# Fitting a minibinder to an archaeal AbrB/MazE/SpoVT family protein

How does a small helical protein cover a surface that mixes oily side chains with charged ones? Burying hydrocarbon is favorable if the shapes match, but polar groups that lose their water need new partners. That is the problem posed by this target, an archaeal AbrB/MazE/SpoVT family DNA-binding domain-containing protein.

Target sequence: MYAKVLKVVGVQGTSHYIVCKHFVAPAGEEIFAVLGEDRVLYVPIDSNVGKEYAVRIVKKTAWNIKKIKVGKVKTSAVYFIPKPFAKTLNIKKGDLVLVLGHDSSLEVIPIKVVVEKLGKFREPLLSS

Starting 74-residue minibinder: MKYSSEEMIEALQELVEEFNKYIKDGNSDEILERFRSIKNRELKEAFFAVLKTLLEKVGDEEAIQQAKKILLEN

In silico complex, binder last:
Amino acid sequence: MYAKVLKVVGVQGTSHYIVCKHFVAPAGEEIFAVLGEDRVLYVPIDSNVGKEYAVRIVKKTAWNIKKIKVGKVKTSAVYFIPKPFAKTLNIKKGDLVLVLGHDSSLEVIPIKVVVEKLGKFREPLLSS
Amino acid sequence: MKYSSEEMIEALQELVEEFNKYIKDGNSDEILERFRSIKNRELKEAFFAVLKTLLEKVGDEEAIQQAKKILLEN
């Protein structure tokens, strides 16, 4: 399992992406980016997992699934985060993410999203 | 005390590397005690986020519940 803590890279509020050594598909190939509750999942369209998501697109609205192309900079893959997904997860340039890679998938989990879901336990009344 | 982004990444990456020992040994006690010993709130919350995500991957619900309890002890 590929596992790294990385920074979100981007251009001034218009694009957000991850640069990592793990390729789920060759550069230039289209893949699915799938919005989860606290993550973005990237899978090849023609993998077993990608075939399952293609079936879901046919049966459901595709608001949480987008196609992107795998980018490349030098020897690293580039995974763009679709703008609606970045807005939903409140992802910003410089945010820390946990990146988990398997043979046929990549997950990008914004660390702050997990932390924010614990807000009521972290700041119960700000009474000290 | 505030951690730089680089210090944060290094600390969290060490957790990721040590989590592999937990999977191999099947004993979460050491990683949970290391989590308990973290005093810095910012690091502890980030460490929890990573730990919870990794524990979900292996399905160790008991360790997830213990980590949640430890987070609330602050």

All structures and binding outcomes here are computed, with none measured.

Initially, binder helix 1 lies against target strands around Val5 and Leu96. Helix 3 spans target Leu98 and the helix bearing Val114 and Leu118, which binder helix 4 also reaches. Each trial alters the current lead, at first the starting design, and is compared with it. Substituted residues always belong to the binder.

## Trial 1: Leu12 to Ala, Ala49 to Tyr

What happens when one side chain shrinks and another grows?

Result: The model rates binding far less likely. Leu12 rested on target Val5, and Ala49 on target Val114. The variant has no reliable placement, so a cavity at 12 and crowding at 49 are only inferences.

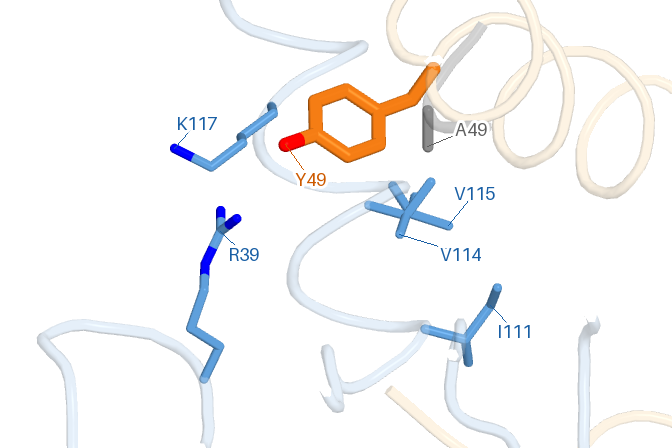
Ala49 to Tyr, with the old side chain gray, the new one orange, and target residues including Ile111, Val114 and Val115 blue. Here and below, any dashes link polar atoms that lie close in one sampled model; the discussion ignores those that don't recur across predictions.

## Trial 2: Gln13 to Trp, Val50 to Trp

How do tryptophans fare in helices 1 and 3?

Result: They are expected to hurt greatly. Gln13 hydrogen-bonded to the target backbone at Ala3 and Val5, while Val50 met target Leu98 and Ile111. No dependable complex emerges, perhaps because of lost bonds and excess bulk.

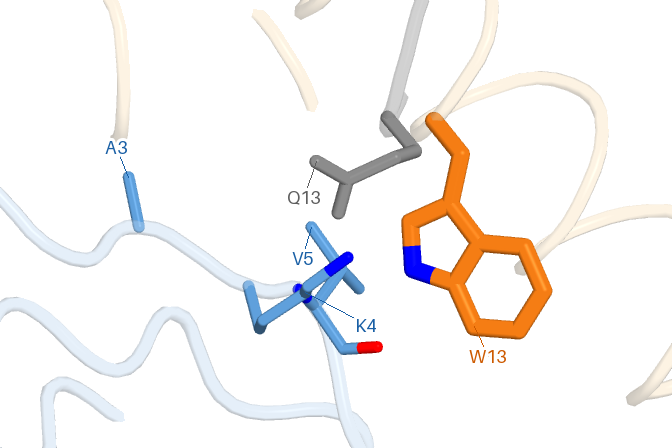
Gln13 to Trp, overlaid on the earlier pose beside target Ala3, Lys4 and Val5.

## Trial 3: Ile9 to Val, Phe35 to Leu

What does trimming two hydrophobic residues do?

Result: Binding becomes less likely, by the model. Ile9 touched target Val5, Lys7 and Leu96; valine keeps only Leu96. The binder shifts, breaking its Glu6 salt bridge and a Gln13 hydrogen bond. Position 35, in helix 2, lacks steady target contact but might affect the fold.

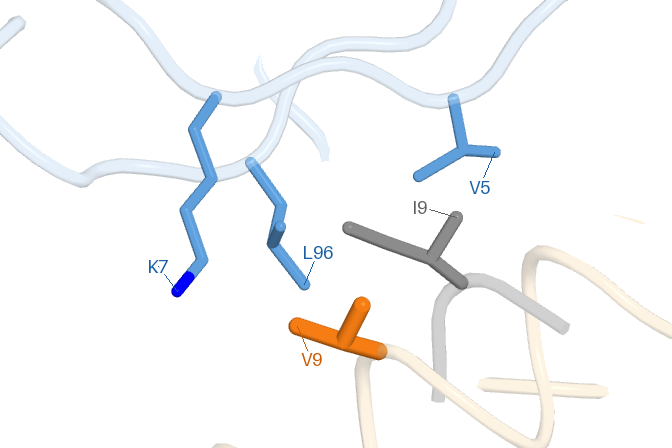
Ile9 to Val, with target Val5, Lys7 and Leu96.

## Trial 4: Glu45 to Leu, Thr53 to Asp

What if helix 3 loses one negative charge and gains another?

Result: This is expected to hurt badly. Glu45 paired with target Arg122, and Thr53 lay against target Leu98. The new arrangement is uncertain, but leucine cannot form a salt bridge, and aspartate probably resists burial.

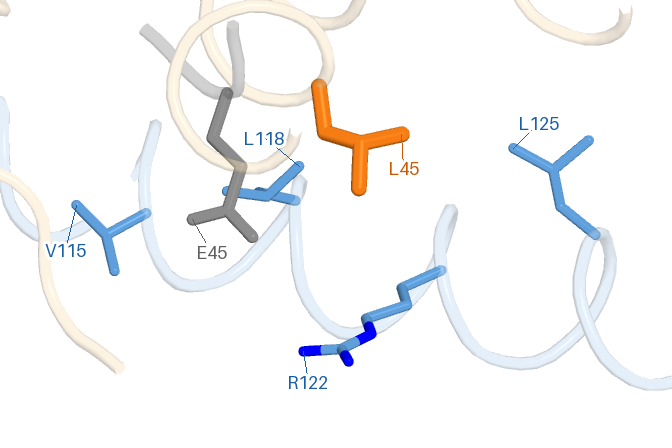
Glu45 to Leu, with target Val115, Leu118 and Arg122.

## Trial 5: Ala49 to Leu, Leu72 to Met

How do a bulkier residue in helix 3 and a more flexible one in helix 4 compare?

Result: By the model, the variant is less likely to bind. Position 49 leaves target Val114 and only grazes Lys112, suggesting leucine cannot fit alanine's space. Position 72 trades target Phe121 for Leu125.

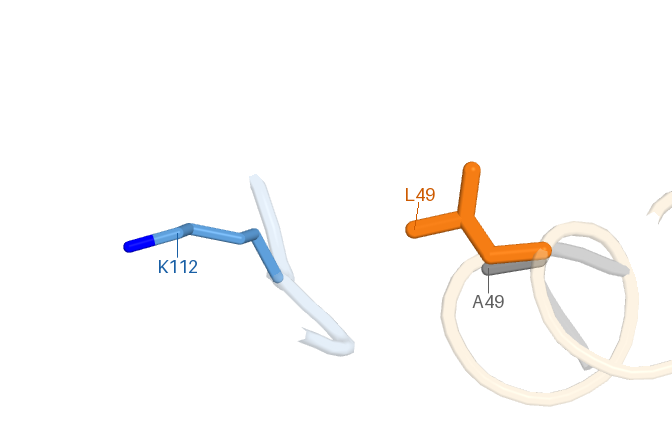
Ala49 to Leu near target Lys112, with the old binder overlaid on the new pose.

## Trial 6: Val16 to Met, Leu54 to Tyr

What comes of longer side chains in helices 1 and 3?

Result: Modelled binding is much less likely. Val16 sat on target Ala3, while Leu54 skimmed target Met1, Leu98 and Leu100. Crowding is possible, but there is no trustworthy structure to show it.

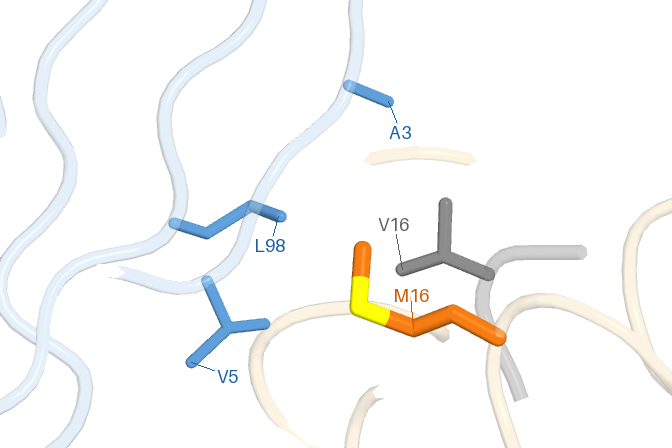
Val16 to Met, superimposed on the earlier pose with target Ala3, Val5 and Leu98.

## Trial 7: Met8 to Gln, Leu54 to Tyr

And if that tyrosine accompanies a polar substitution in helix 1?

Result: The pair is expected to hurt severely. Met8 covered target Leu96, an oily partner that probably suits glutamine poorly. Placement is again unreliable, casting suspicion on the shared Tyr54 without isolating it.

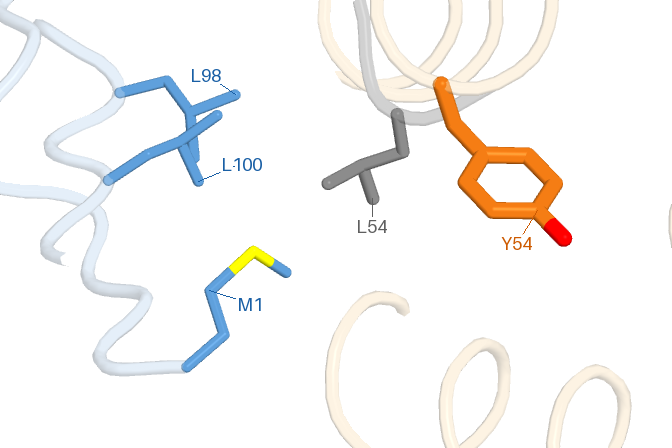
Leu54 to Tyr, laid over the earlier pose with target Met1, Leu98 and Leu100.

## Trial 8: Arg41 to Ala, Ala49 to Leu

What if helix 3 sheds an arginine and acquires a leucine?

Result: The design is far less likely to bind, by the model. Arg41 only brushed target Arg122, and Ala49 met target Val114. The loss exceeds that of trial 5, which also had Leu49; without a settled pose, contacts cannot say why.

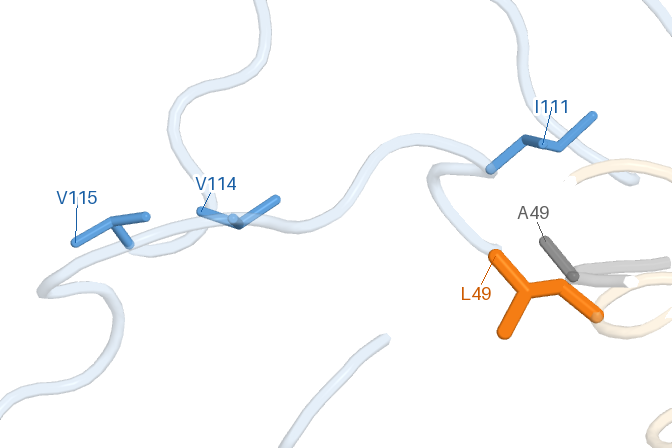
Ala49 to Leu, with target Ile111, Val114 and Val115.

## Trial 9: Leu12 to Met, Ala46 to Thr

What do a flexible side chain in helix 1 and a branched one in helix 3 bring?

Result: They are expected to hurt. Met12 retains target Val5, and Thr46 firms up a faint contact with target Val115. However, binder Gln13, Glu45 and Leu71 lose packing, which may outweigh the gains.

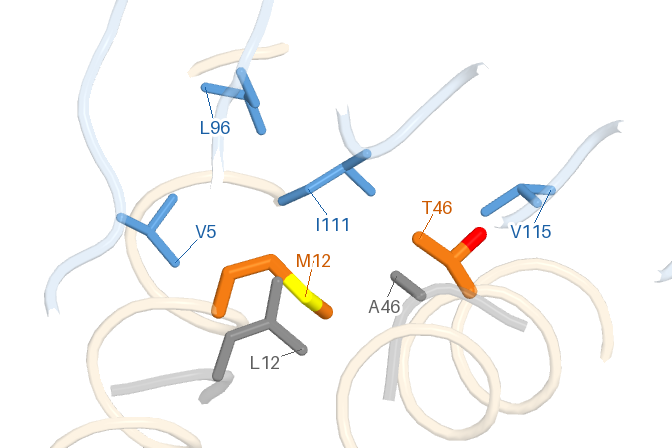
Leu12 to Met and Ala46 to Thr, with target Val5, Leu96, Ile111 and Val115.

## Trial 10: Thr53 to Val, Leu71 to Phe

What follows from removing a hydroxyl and adding a ring?

Result: The model finds binding more likely, and this becomes the current lead. Val53 keeps target Leu98 and adds Val114, plausibly because a methyl suits these oily neighbors better than threonine's hydroxyl. Position 71 leaves target Leu118 and only grazes Arg122. Neither substitution is tested alone.

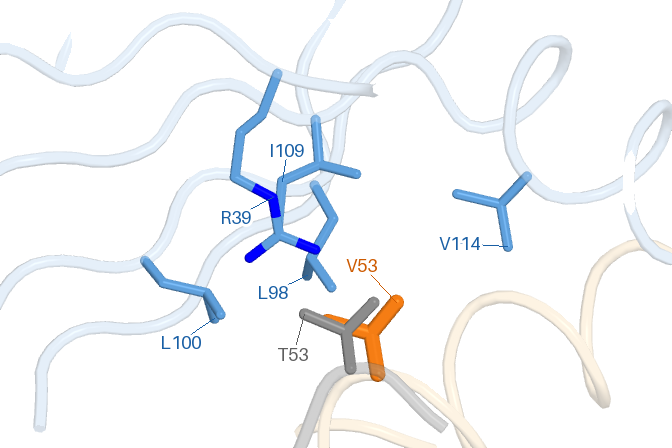
Thr53 to Val, with target residues including Leu98, Ile109 and Val114.

## Trial 11: Leu12 to Ile, Ala49 to Gly

Does moving one branch and deleting a methyl matter?

Result: It is expected to hurt greatly. Ile12 still meets target Val5, but Gly49 scarcely reaches target Val114, where alanine rested. Glycine may also destabilize helix 3.

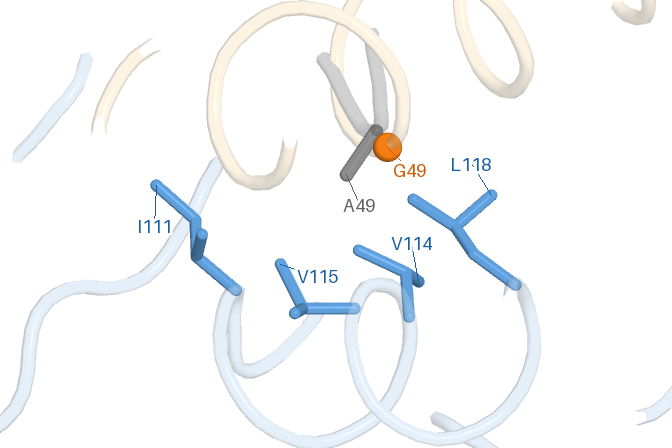
Ala49 to Gly, with target Val114, Val115 and Leu118.

## Trial 12: Leu12 to Val, Leu72 to Val

How do two valines compare with two leucines?

Result: Binding is much less likely, by the model. Position 12 stays on target Val5, and position 72 remains in marginal contact with target Arg122. These similar contacts do not explain the drop; valine's weaker preference for helices might contribute.

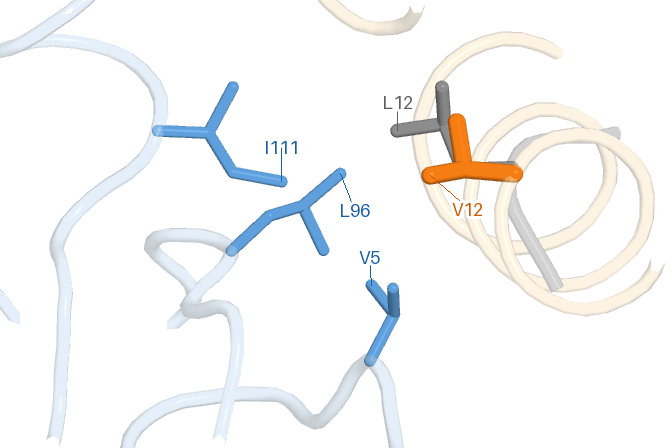
Leu12 to Val, with target Val5, Leu96 and Ile111.

## Trial 13: Ile9 to Glu, Leu32 to Phe

What about a charge in helix 1 and a ring in helix 2?

Result: Together they are expected to help, and both join the current lead. Glu9 preserves packing with target Lys7 and Leu96 and takes over the Lys7 salt bridge from binder Glu6. Its hydrocarbon stem and charged tip seem suited to this mixed patch. Position 32 stays off the interface but could contribute indirectly.

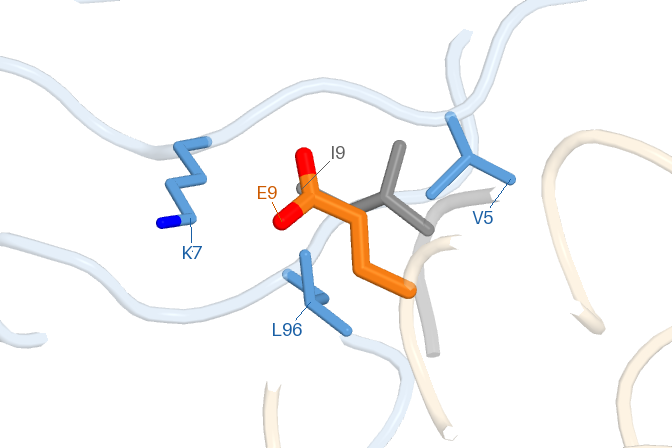
Ile9 to Glu, with target Val5, Lys7 and Leu96.

## Trial 14: Ala46 to Val, Glu62 to Lys

What happens with added bulk in helix 3 and a reversed charge in helix 4?

Result: The variant is more likely to bind, by the model, and becomes the current lead. Val46 settles against target Val115, which alanine hardly reached, perhaps filling a gap. Binder Val16, Phe19 and Asn20 also gain contacts. Position 62 has no lasting target partner, though its charge may matter.

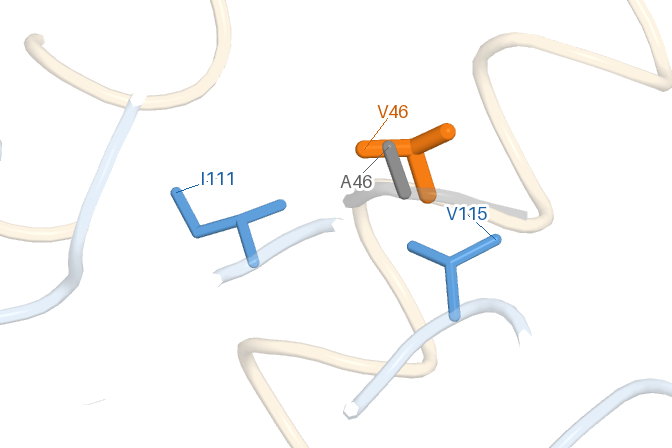
Ala46 to Val, with target Ile111 and Val115.

## Trial 15: Ala49 to Phe, Leu54 to Met

How does helix 3 respond to a ring and a flexible chain?

Result: The change is expected to hurt badly. Phe49 keeps target Val114 and Leu118 but loses Val115; Met54 adds target Leu100 to Leu98. Neighboring binder Phe48 and Val50 lose packing, suggesting the ring wedges the surfaces apart.

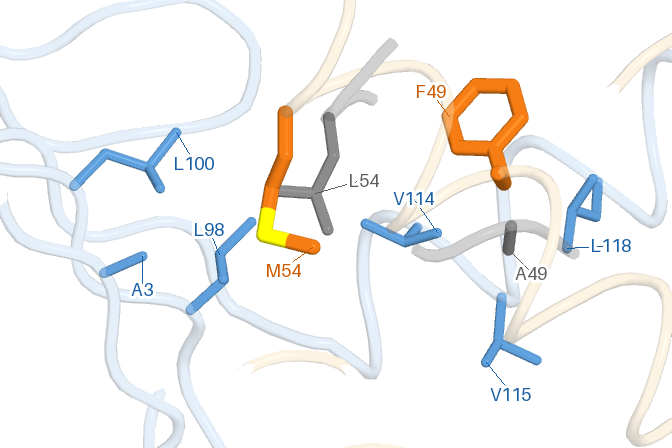
Ala49 to Phe and Leu54 to Met, with target residues including Leu98, Leu100, Val114 and Leu118.

## Trial 16: Ile23 to Val, Phe48 to Tyr

What is the effect of trimming one side chain and giving another a hydroxyl?

Result: The model rates binding about equally likely, so the current lead stays. Position 23 still just brushes target Met1, and Tyr48 lies on target Leu118 as phenylalanine did, probably because the ring is preserved.

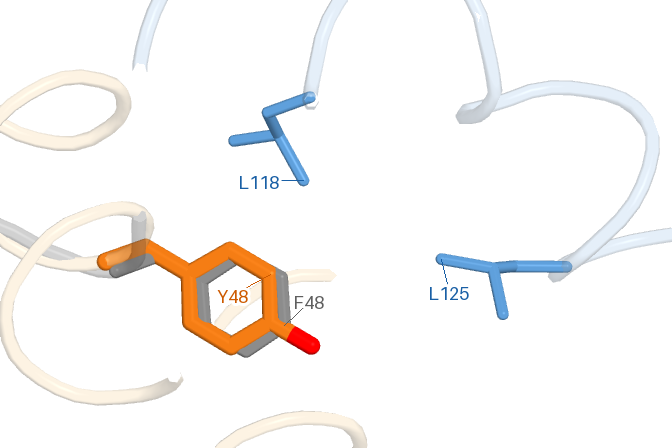
Phe48 to Tyr, with target Leu118 and Leu125.

## Trial 17: Leu12 to Arg, Leu72 to Ala

What if one leucine becomes charged and another small?

Result: Predicted binding is far less likely. Leu12 touched target Val5 and Ile111, and Leu72 met target Leu126. No convincing complex forms; buried charge and lost packing are plausible causes.

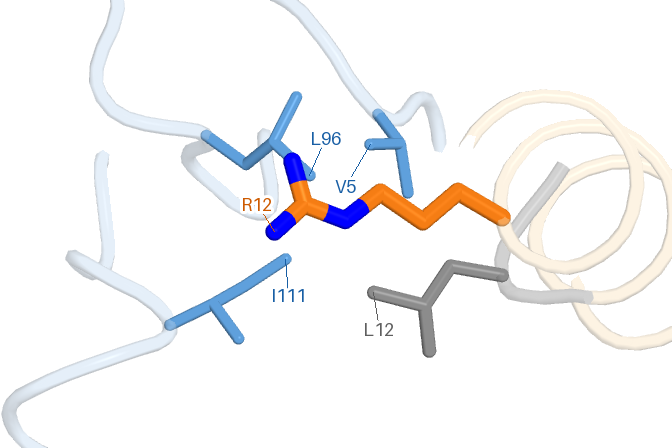
Leu12 to Arg, overlaid on the earlier pose with target Val5, Leu96 and Ile111.

## What this target wants from a binder

The best design, from trial 14, carries Ile9 to Glu, Leu32 to Phe, Ala46 to Val, Thr53 to Val, Glu62 to Lys and Leu71 to Phe. By the model, it is far more likely to bind than the start, with a confidently predicted interface.

Final sequence: MKYSSEEMEEALQELVEEFNKYIKDGNSDEIFERFRSIKNRELKEVFFAVLKVLLEKVGDEKAIQQAKKIFLEN

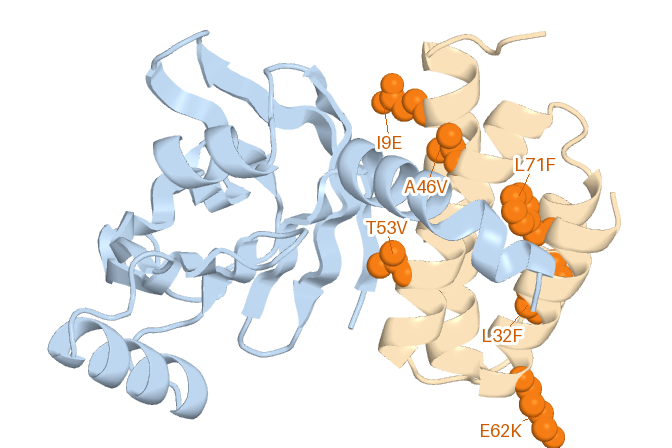
The final complex, with the target pale blue, the binder pale orange and substituted side chains as orange spheres.

Because substitutions came in pairs, preferences at single positions are inferences. The predictions favor a compact hydrophobic face on binder helix 3: Val46, Ala49, Val50 and Val53 against target Leu98, Ile111, Val114, Val115 and Leu118. Salt bridges flank it, from binder Glu45 to target Arg122 and binder Lys57 to target Glu107. Binder position 48 accepts phenylalanine or tyrosine, while Phe71 and Leu72 cover target Leu125 and Leu126.

On helix 1, they favor Met8 on target Leu96, Glu9 beside target Lys7, and Leu12 between target Val5 and Ile111. Binder Val16 and Phe19 pack around target Ala3, while Gln13 and Asn20 hydrogen-bond to the target backbone.

The predictions disfavor charge at binder positions 12 and 53 and large rings at 13, 50 and 54. Most consistently, they favor keeping Leu12 and Ala49: every variant that replaces either, with something larger or smaller, is modelled as less likely to bind.